An arginine on a loop between helices sat at the center of this site, surrounded by side chains from both chains of an antibody Fv. It belonged to our target, an anti-sigma factor antagonist from Planctomycetota.

Here was the target: MPYSLSKHGAAVVAHLTGTVSGSDWVKLIDDLDELIGRGPSRVVLDLTDLESIDSSGLGSIVQLVSRCRMRGSAVGIANPNAFVTGVLEVTRLDQWIGVSKTVDQAIADVGMTS

And here was the starting antibody: VH: QVQLVQSGAEVKKPGASVKVSCKASGYTFTSHAIHWVRQAPGQGLEYMGWISGYDGVTNYAQKFQGRVTMTRDTSISTVYMEVRRLRSDDTAVYYCATILSDGDVWGQGTLVTVSS VL: DIVMTQSPSSLSASVGDRVTITCRASQNILIFLHWYQHEPGKAPKLLIYAASNLQGGVTSRFSGSGSGTDFTLTISTLQPEDFATYYCLQAFDSSPTFGGGTKVDIK

Here is the predicted structure of the unmutated complex.
């Protein structure tokens, strides 16, 4: 499994590893929907162990953020490596979503956004 | 204030190399990448690639793979971009830029002229 | 490389005009398109990121729309400081590419 989900109070943390395939992204989104249930939630994508992100991953992040925002939920990104950081900068996803150095900071940041 | 200061204009012959420097100040250099863009006279903008200030990992646009090398020196917050085997169509103004949370910051540009 | 076809290549307009500029991508790039303004002798300036997001500090006269392959930059009421060249940039893949530019001149 290239990901795991955990609850941290009102936040759900998705820990991603290696390279996540298209089917893994679909499964991740479905698992998040089940875990979050109804109402607004806070989601953190923990990229600590993610090696790279490709166009499939970019599309899946856009889909996830769009779904979360339609529910009034906040989404944050935590701890990308240097390569993924460069990708997030050039795509401007880091401005659109918000990126933090640590998972704890990302949890705090999504908790402070209305 | 955030600032990127580039090295001065250069004149080169075909087949030579050029190395342009970009010195950063006013932000945490190691937290961001430096991006390179060029513009040939009378032409549009062309994206070249980026280098991480943190660990020096690079991403080069496909057109420049094998001819462009980017390096950094964190002790002086400086990035170097080298173009090898210069051709006349490499004549351009070369810009460095960084993407910060409150906006982009660009260097002043460096004119590189390639002529025989 | 993903080819960005920008149109028109130039246009003439008067202060107060509504201006639209388009970019078409050779393949689906989702929302990963940025708009820049470039005046000769100055550095390029980001206006719109990820198709429709106004960059902080940029006047709300600028707006962007589109996704997939077709994108539009709109200047609602052209001002004297808006006469410049405008570029789109796709940032979808590892080889970002600019459009050819649209020069906006005083009529």
């Amino acid at each position: 499994m290239p990901y795991s989900l955990s609850k941290h109070g009102a936040a759900v943390v998705a820990h991603l590893t290696g390279t996540v395939s298209g089917s893994d992204w679909v499964k991740l989104i479905d698992d998040l929907d089940e875990l979050i249930g109804r109402g607004p939630s806070r989601v953190v994508l923990d990229l600590t162990d993610l090696e790279s992100i490709d166009s499939s991953g970019l599309g899946s992040i856009v889909q996830l953020v769009s779904r979360c925002r339609m529910r009034g939920s906040a989404v944050g990104i935590a701890n990308p490596n240097a390569f993924v950081t460069g990708v997030l900068e050039v795509t401007r996803l880091d401005q659109w979503i918000g990126v933090s150095k640590t998972v704890d900071q990302a949890i705090a940041d999504v908790g402070m956004t209305s | 204030q955030v600032q990127l200061v580039q090295s001065g204009a250069e004149v080169k012959k075909p087949g030579a190399s050029v190395k342009v420097s970009c010195k950063a100040s006013g932000y945490t250099f190691t937290s961001h990448a430096i991006h390179w863009v060029r513009q040939a006279p009378g032409q549009g903008l062309e994206y070249m690639g980026w280098i991480s200030g943190y660990d020096g990992v690079t991403n080069y646009a496909q057109k420049f793979q094998g001819r462009v090398t980017m390096t950094r020196d964190t002790s002086i917050s400086t990035v170097y971009m080298e173009v090898r085997r210069l051709r006349s169509d490499d004549t351009a103004v070369y810009y460095c830029a960084t993407i910060l949370s409150d906006g982009d910051v660009w260097g002043q540009g460096t004119l590189v002229t390639v002529s025989s | 490389d993903i080819v960005m076809t920008q149109s028109p290549s130039s246009l003439s307009a008067s202060v107060g005009d509504r201006v639209t500029i388009t970019c078409r991508a050779s393949q689906n790039i989702l929302i990963f398109l940025h708009w820049y303004q470039h005046e000769p002798g100055k550095a390029p300036k980001l206006l719109i990121y990820a198709a429709s997001n106004l960059q902080g500090g940029v006047t709300s006269r600028f707006s962007g729309s589109g996704s997939g392959t077709d994108f539009t930059l709109t200047i609602s009421t052209l001002q004297p400081e808006d006469f410049a060249t405008y570029y789109c940039l796709q940032a979808f893949d590892s080889s970002p590419t600019f459009g050819g530019g649209t020069k906006v001149d005083i009529k």

Every structure and binding effect you'll meet was computed, and none was measured. Numbering runs sequentially along each chain. I'll call antibody residues heavy-chain or light-chain, and unlabelled residues are the target's. Each variant was compared with the reference, the best design up to that point.

We began with light-chain Tyr49Met. This framework tyrosine rested against that arginine, Arg92, as well as Gln95 and Trp96. Introducing methionine was predicted to lower binding sharply. No reliable bound structure emerged, but a flexible side chain probably substituted poorly for a broad, flat ring.

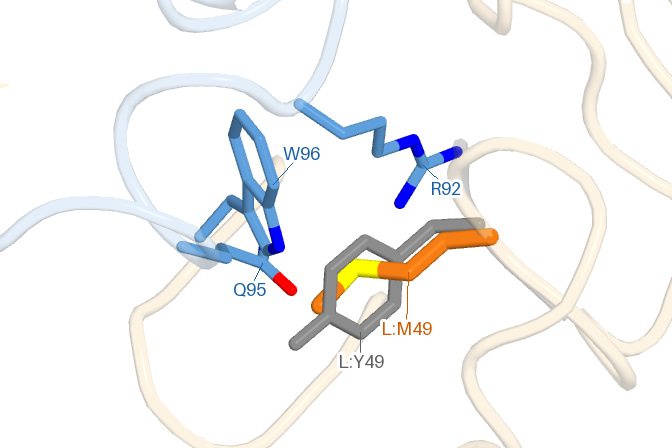
Light-chain Tyr49Met, with the old side chain gray, the new one orange, and target Arg92, Gln95 and Trp96 blue. Throughout, dashed lines are the polar contacts of just the one model drawn; the text follows the consensus of the predictions, so the two can differ.

Next came heavy-chain Ala33Ser + Ser52Asn. The alanine's backbone hydrogen-bonded to Glu89, while the serine grazed Ala82. According to the prediction, the antibody became no better or worse at holding the target, so the reference stayed. The new side chains added hydrogen bonds to Glu89 and the Ala82 backbone, respectively. Perhaps those only repaid the cost of stripping water from polar groups.

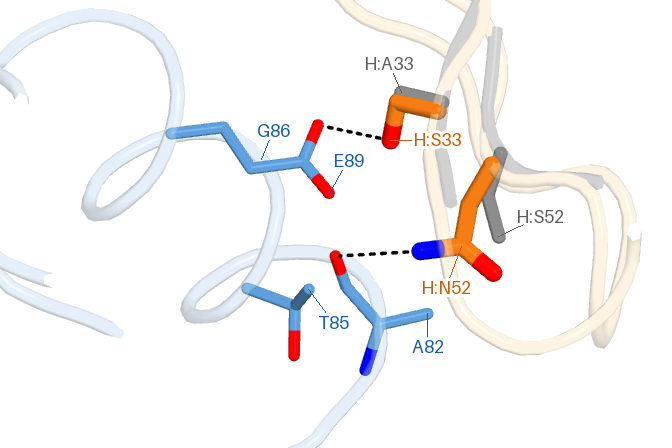
Heavy-chain Ala33Ser + Ser52Asn beside target Ala82 and Glu89.

Heavy-chain Ser52Glu + light-chain Phe92Tyr changed that same serine and a phenylalanine lying against Ser55. Incorporating both was expected to reduce affinity. The complex was too uncertain to reveal why, or which mutation mattered.

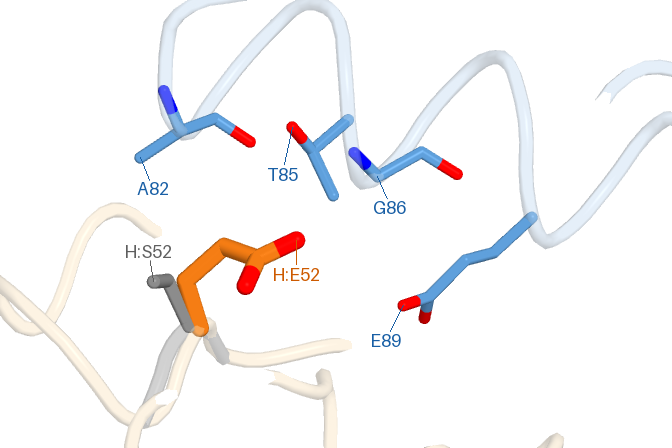
Heavy-chain Ser52Glu near target Ala82, Thr85, Gly86 and Glu89.

Heavy-chain Asp104Glu + light-chain Phe92Leu lengthened the acid that formed a salt bridge with Arg92 and removed the ring beside Ser55. The pair lowered predicted binding and left no trustworthy geometry. The bridge may have needed aspartate's shorter reach, though the lost ring could equally have been responsible.

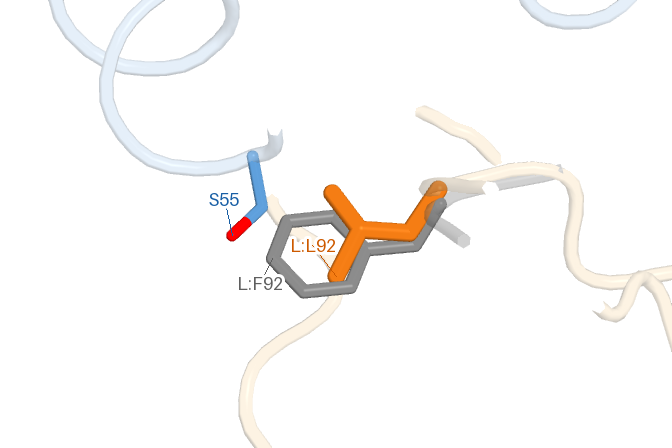
Light-chain Phe92Leu beside target Ser55.

Heavy-chain Tyr54Ser replaced a tyrosine with no lasting target contact. In the model, this made the antibody far better at holding the target, and the variant became the reference. The serine merely brushed Ala82, so contacts didn't explain the gain. Possibly the bulky ring had kept its loop from settling against the helix.

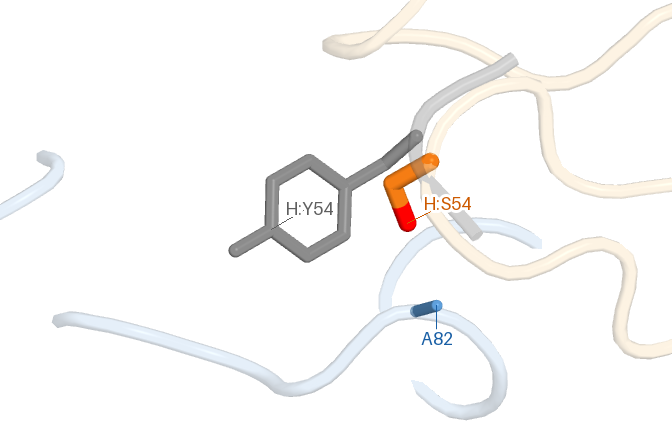
Heavy-chain Tyr54Ser near target Ala82.

On that background came heavy-chain Ser31Asp + light-chain Asn53Ser. The old serine skimmed Thr85, Glu89 and Lys101, and the asparagine just reached Trp96. Incorporating both boosted computed affinity, giving a new reference. The aspartate formed a salt bridge with Lys101, while light-chain Ala50 settled against Trp96. Charge pairing was a plausible cause, although this comparison couldn't separate the mutations.

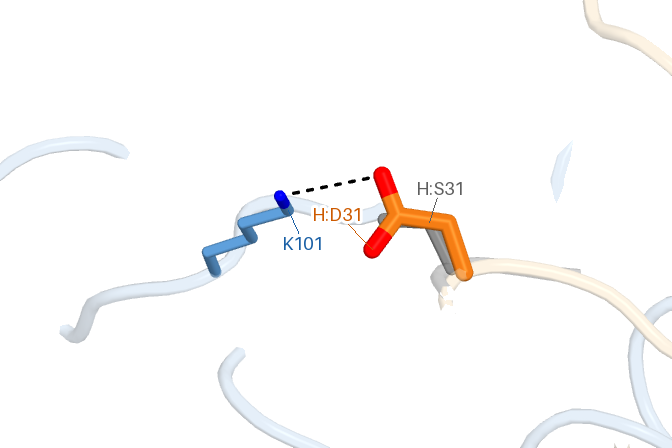
Heavy-chain Ser31Asp with target Lys101.

Light-chain Ile31Tyr enlarged a side chain nestled against Val62 and Trp96. Introducing it was predicted to lower binding. The tyrosine kept only Val62, and light-chain Tyr49 and Ala50 lost Trp96 too. A new backbone hydrogen bond from heavy-chain Leu100 to Gln95 apparently couldn't compensate for uncovering the tryptophan.

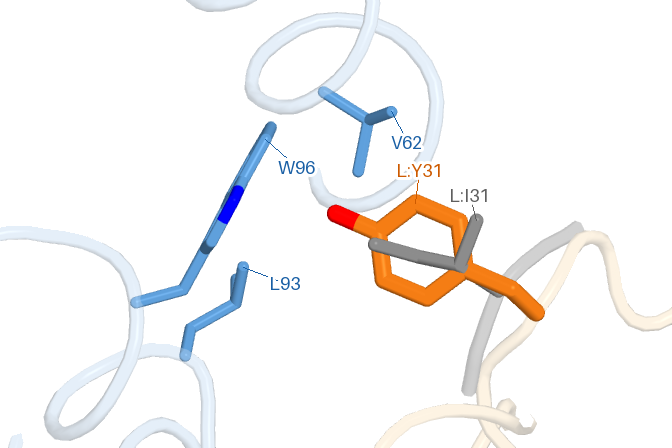
Light-chain Ile31Tyr among target Val62, Leu93 and Trp96.

Light-chain Ser53Asn restored the original residue where serine lightly touched Trp96. The predicted hold on the target was about the same, and the reference kept serine. Asparagine also grazed Trp96, though light-chain Ala50 lost its contact there. This reversal pointed to heavy-chain Ser31Asp as the main source of the earlier pair's gain.

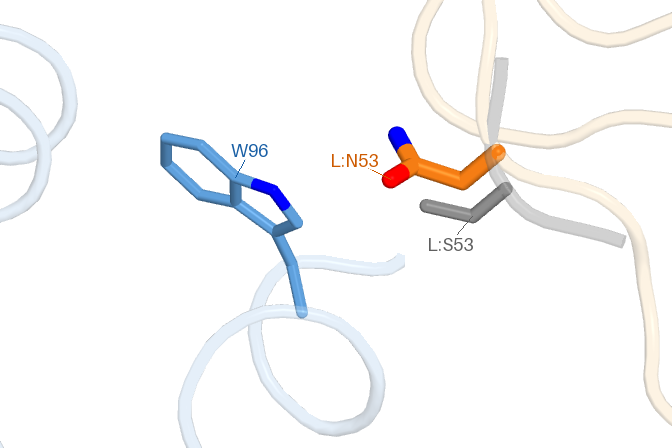
Light-chain Ser53Asn beside target Trp96.

Heavy-chain Asp31Glu + His35Phe altered the acid paired with Lys101 and a histidine that hydrogen-bonded to Glu89 and leaned on Val90. Together they were expected to reduce affinity greatly. Glutamate preserved the salt bridge, but phenylalanine lost both histidine contacts and only brushed Arg92. I'd suspect the missing polar partner for Glu89, although neither mutation was tested alone.

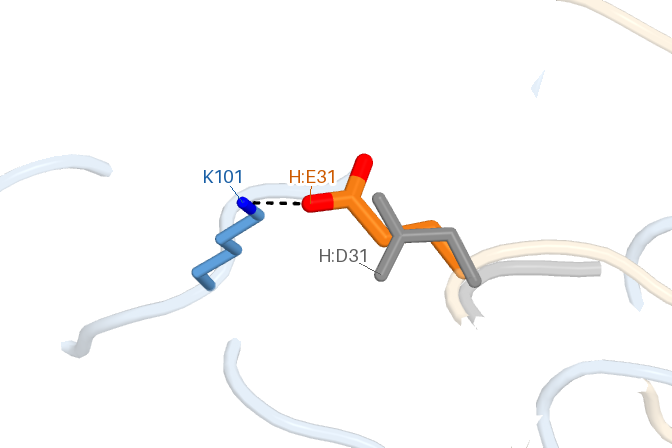
Heavy-chain Asp31Glu with target Lys101.

Light-chain Tyr49Glu returned to the ring against Arg92, Gln95 and Trp96. Introducing the acid lowered modelled binding severely, leaving no dependable complex. An acid near arginine might sound attractive, but this and the methionine result suggested that the site favored aromatic surface here.

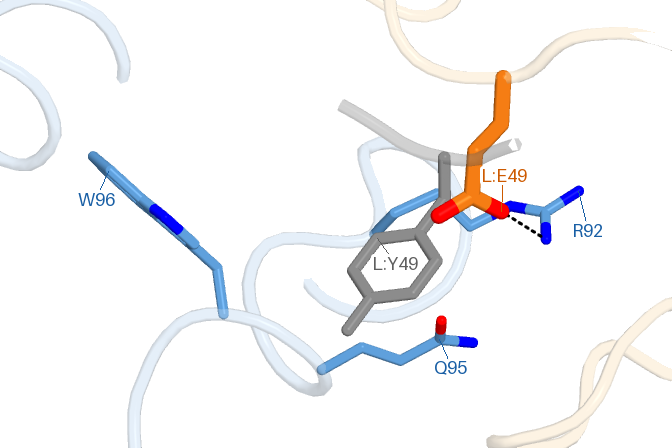
Light-chain Tyr49Glu with target Arg92, Gln95 and Trp96.

Heavy-chain Asp55Asn + Ile99Leu neutralized an acid skirting Ala82 and reshaped a side chain against Glu89 and Arg92. According to the prediction, the antibody held the target better, and both mutations entered the reference. Each position kept its contacts, while light-chain Gln55 gained a hydrogen bond to Gln95. Either the lost charge or the shifted branch might have improved the seating.

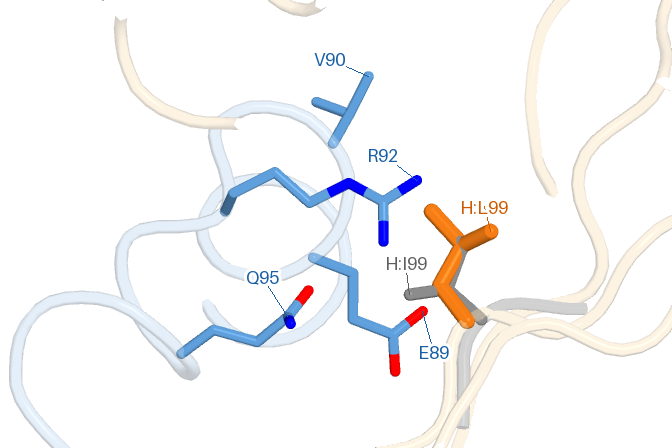
Heavy-chain Ile99Leu among target Glu89, Val90, Arg92 and Gln95.

Heavy-chain Asp104Leu + light-chain Ser53Asp replaced Arg92's salt-bridge partner and the serine at the edge of Trp96. Incorporating them cut computed affinity steeply. The new aspartate hydrogen-bonded to Trp96, and backbone hydrogen bonds appeared elsewhere. But Arg92 lost both its salt bridge and its hydrogen bond with light-chain Tyr36. Leaving that enclosed charge unpaired probably outweighed the additions.

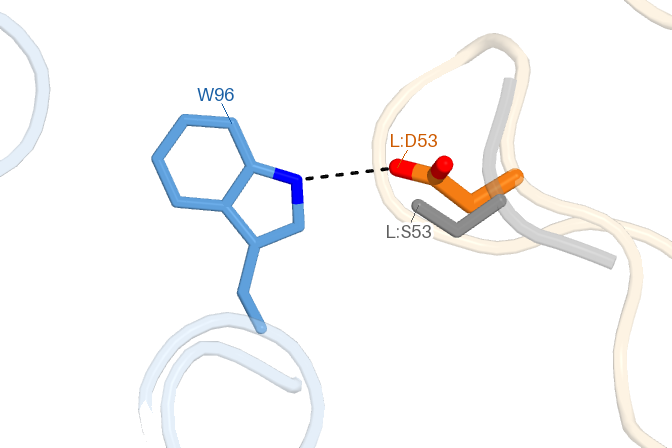
Light-chain Ser53Asp beside target Trp96.

Heavy-chain Leu99Asp + Asp104Tyr put an acid where leucine met Glu89 and Arg92, and a ring where aspartate paired with Arg92. This was predicted to weaken binding drastically. Without a credible structure, I can only suggest repulsion from Glu89, loss of the salt bridge, or both.

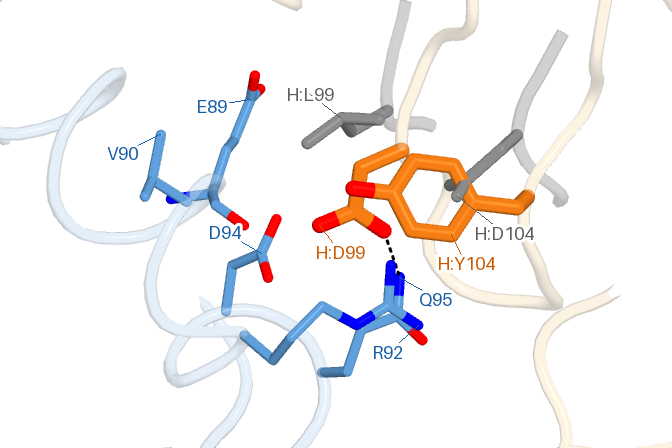
Heavy-chain Leu99Asp + Asp104Tyr near target Glu89, Arg92 and Asp94.

Light-chain Phe32Leu trimmed a residue touching Leu58, Val62, Thr91 and Leu93. The modelled grip was essentially unchanged, and the reference stood. The smaller side chain retained Leu58 and Leu93, while light-chain Ala91 picked up Thr91. This greasy patch seemed content with a nonaromatic hydrophobic partner.

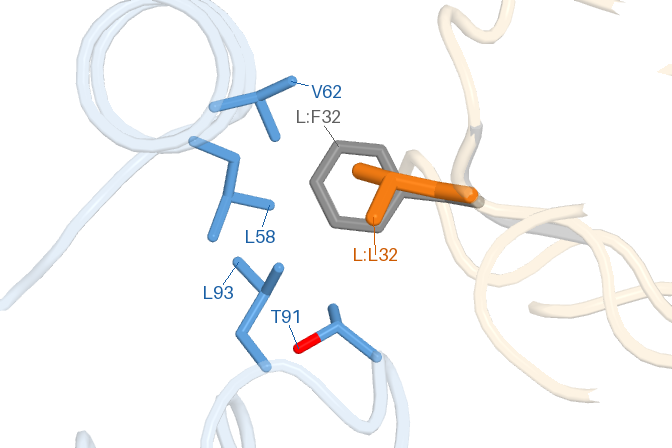
Light-chain Phe32Leu among target Leu58, Val62, Thr91 and Leu93.

Heavy-chain Ser52Ala + Thr58Pro changed residues in glancing contact with Ala82 and Phe83, respectively. Incorporating the pair was expected to reduce affinity. Alanine pressed against Ala82, but proline made no stable contact, and neighboring heavy-chain Val57 lost Ala82 and Phe83. Proline's constrained backbone may have distorted that stretch.

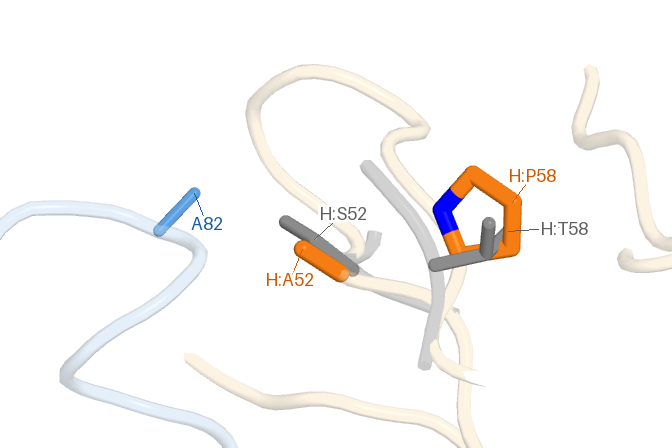
Heavy-chain Ser52Ala + Thr58Pro near target Ala82.

Heavy-chain Trp50Ile exchanged a large ring lying over Phe83 and Gly86. Introducing isoleucine lowered predicted binding dramatically. It reached only Gly86, while heavy-chain Tyr47 lost Val90 and heavy-chain Val57 lost Ala82 and Phe83. Glycine leaves room on a helix surface, and tryptophan probably filled it while supporting its neighbors.

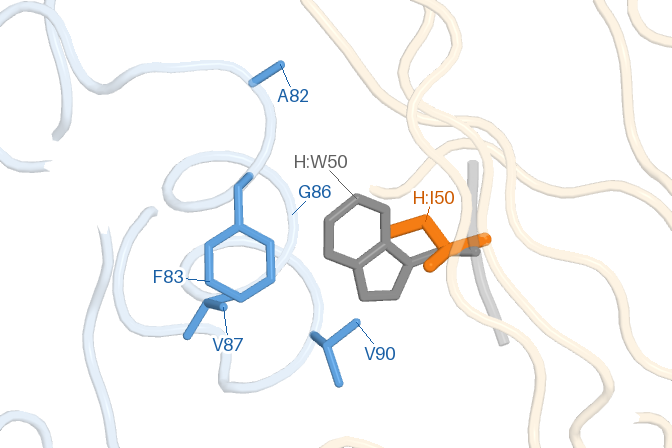
Heavy-chain Trp50Ile with target Ala82, Phe83, Gly86 and Val90.

Heavy-chain Ser54Arg + Leu99Phe enlarged the serine near Ala82 and the leucine against Glu89 and Arg92. By the prediction, the antibody held on about equally well, so neither was kept. The new arginine lay against Ala82 and hydrogen-bonded to the Pro80 backbone, and phenylalanine preserved leucine's contacts. Opposing effects may have cancelled, or size alone wasn't the trouble with heavy-chain Tyr54.

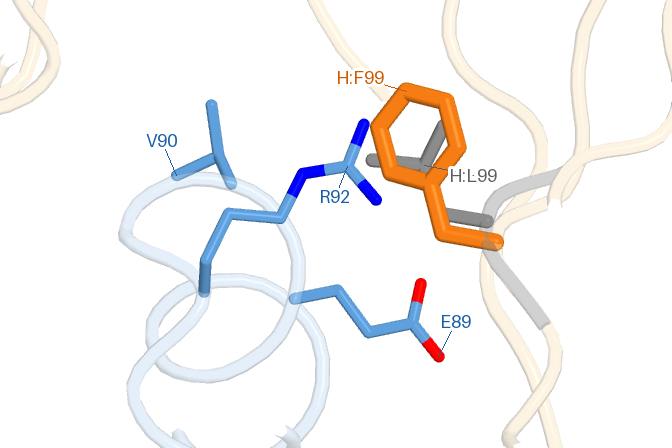
Heavy-chain Leu99Phe beside target Glu89, Val90 and Arg92.

The best design therefore carried heavy-chain Ser31Asp + Tyr54Ser + Asp55Asn + Ile99Leu with light-chain Asn53Ser. Its interface was confidently modelled, and its predicted binding was far better than at the start.

Here was its sequence: VH: QVQLVQSGAEVKKPGASVKVSCKASGYTFTDHAIHWVRQAPGQGLEYMGWISGSNGVTNYAQKFQGRVTMTRDTSISTVYMEVRRLRSDDTAVYYCATLLSDGDVWGQGTLVTVSS VL: DIVMTQSPSSLSASVGDRVTITCRASQNILIFLHWYQHEPGKAPKLLIYAASSLQGGVTSRFSGSGSGTDFTLTISTLQPEDFATYYCLQAFDSSPTFGGGTKVDIK

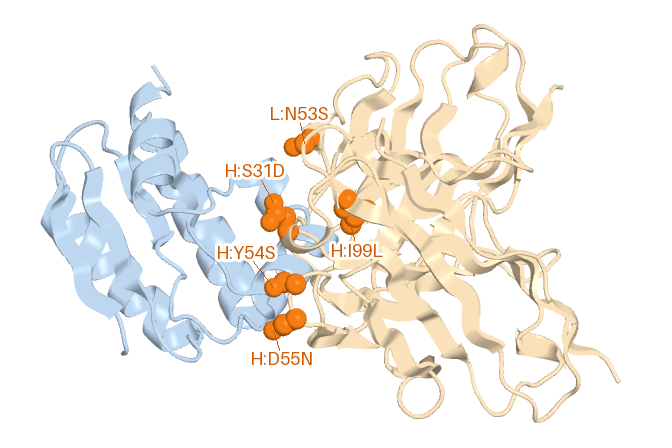
The final complex, with the target pale blue, the antibody pale orange, and side chains differing from the start as orange spheres.

So what did this target want? Around Arg92, the predictions favored aspartate at heavy-chain 104, a hydrogen bond from light-chain Tyr36, and a hydrophobic residue such as leucine at heavy-chain 99. They favored polar partners for Glu89, supplied by heavy-chain His32 and His35, and an acid at heavy-chain 31 for Lys101. The clearest preferences for packing were the rings of light-chain Tyr49 and heavy-chain Trp50. Light-chain 31 did better with isoleucine than tyrosine, whereas light-chain 32 accepted phenylalanine or leucine. At the rim, serine at heavy-chain 54 was strongly preferred to tyrosine.

The predictions disfavored variants that removed those key rings, uncovered Trp96, put proline beside heavy-chain Val57, or took partners away from Arg92 and Glu89. Extra hydrogen bonds elsewhere did not make up for such losses.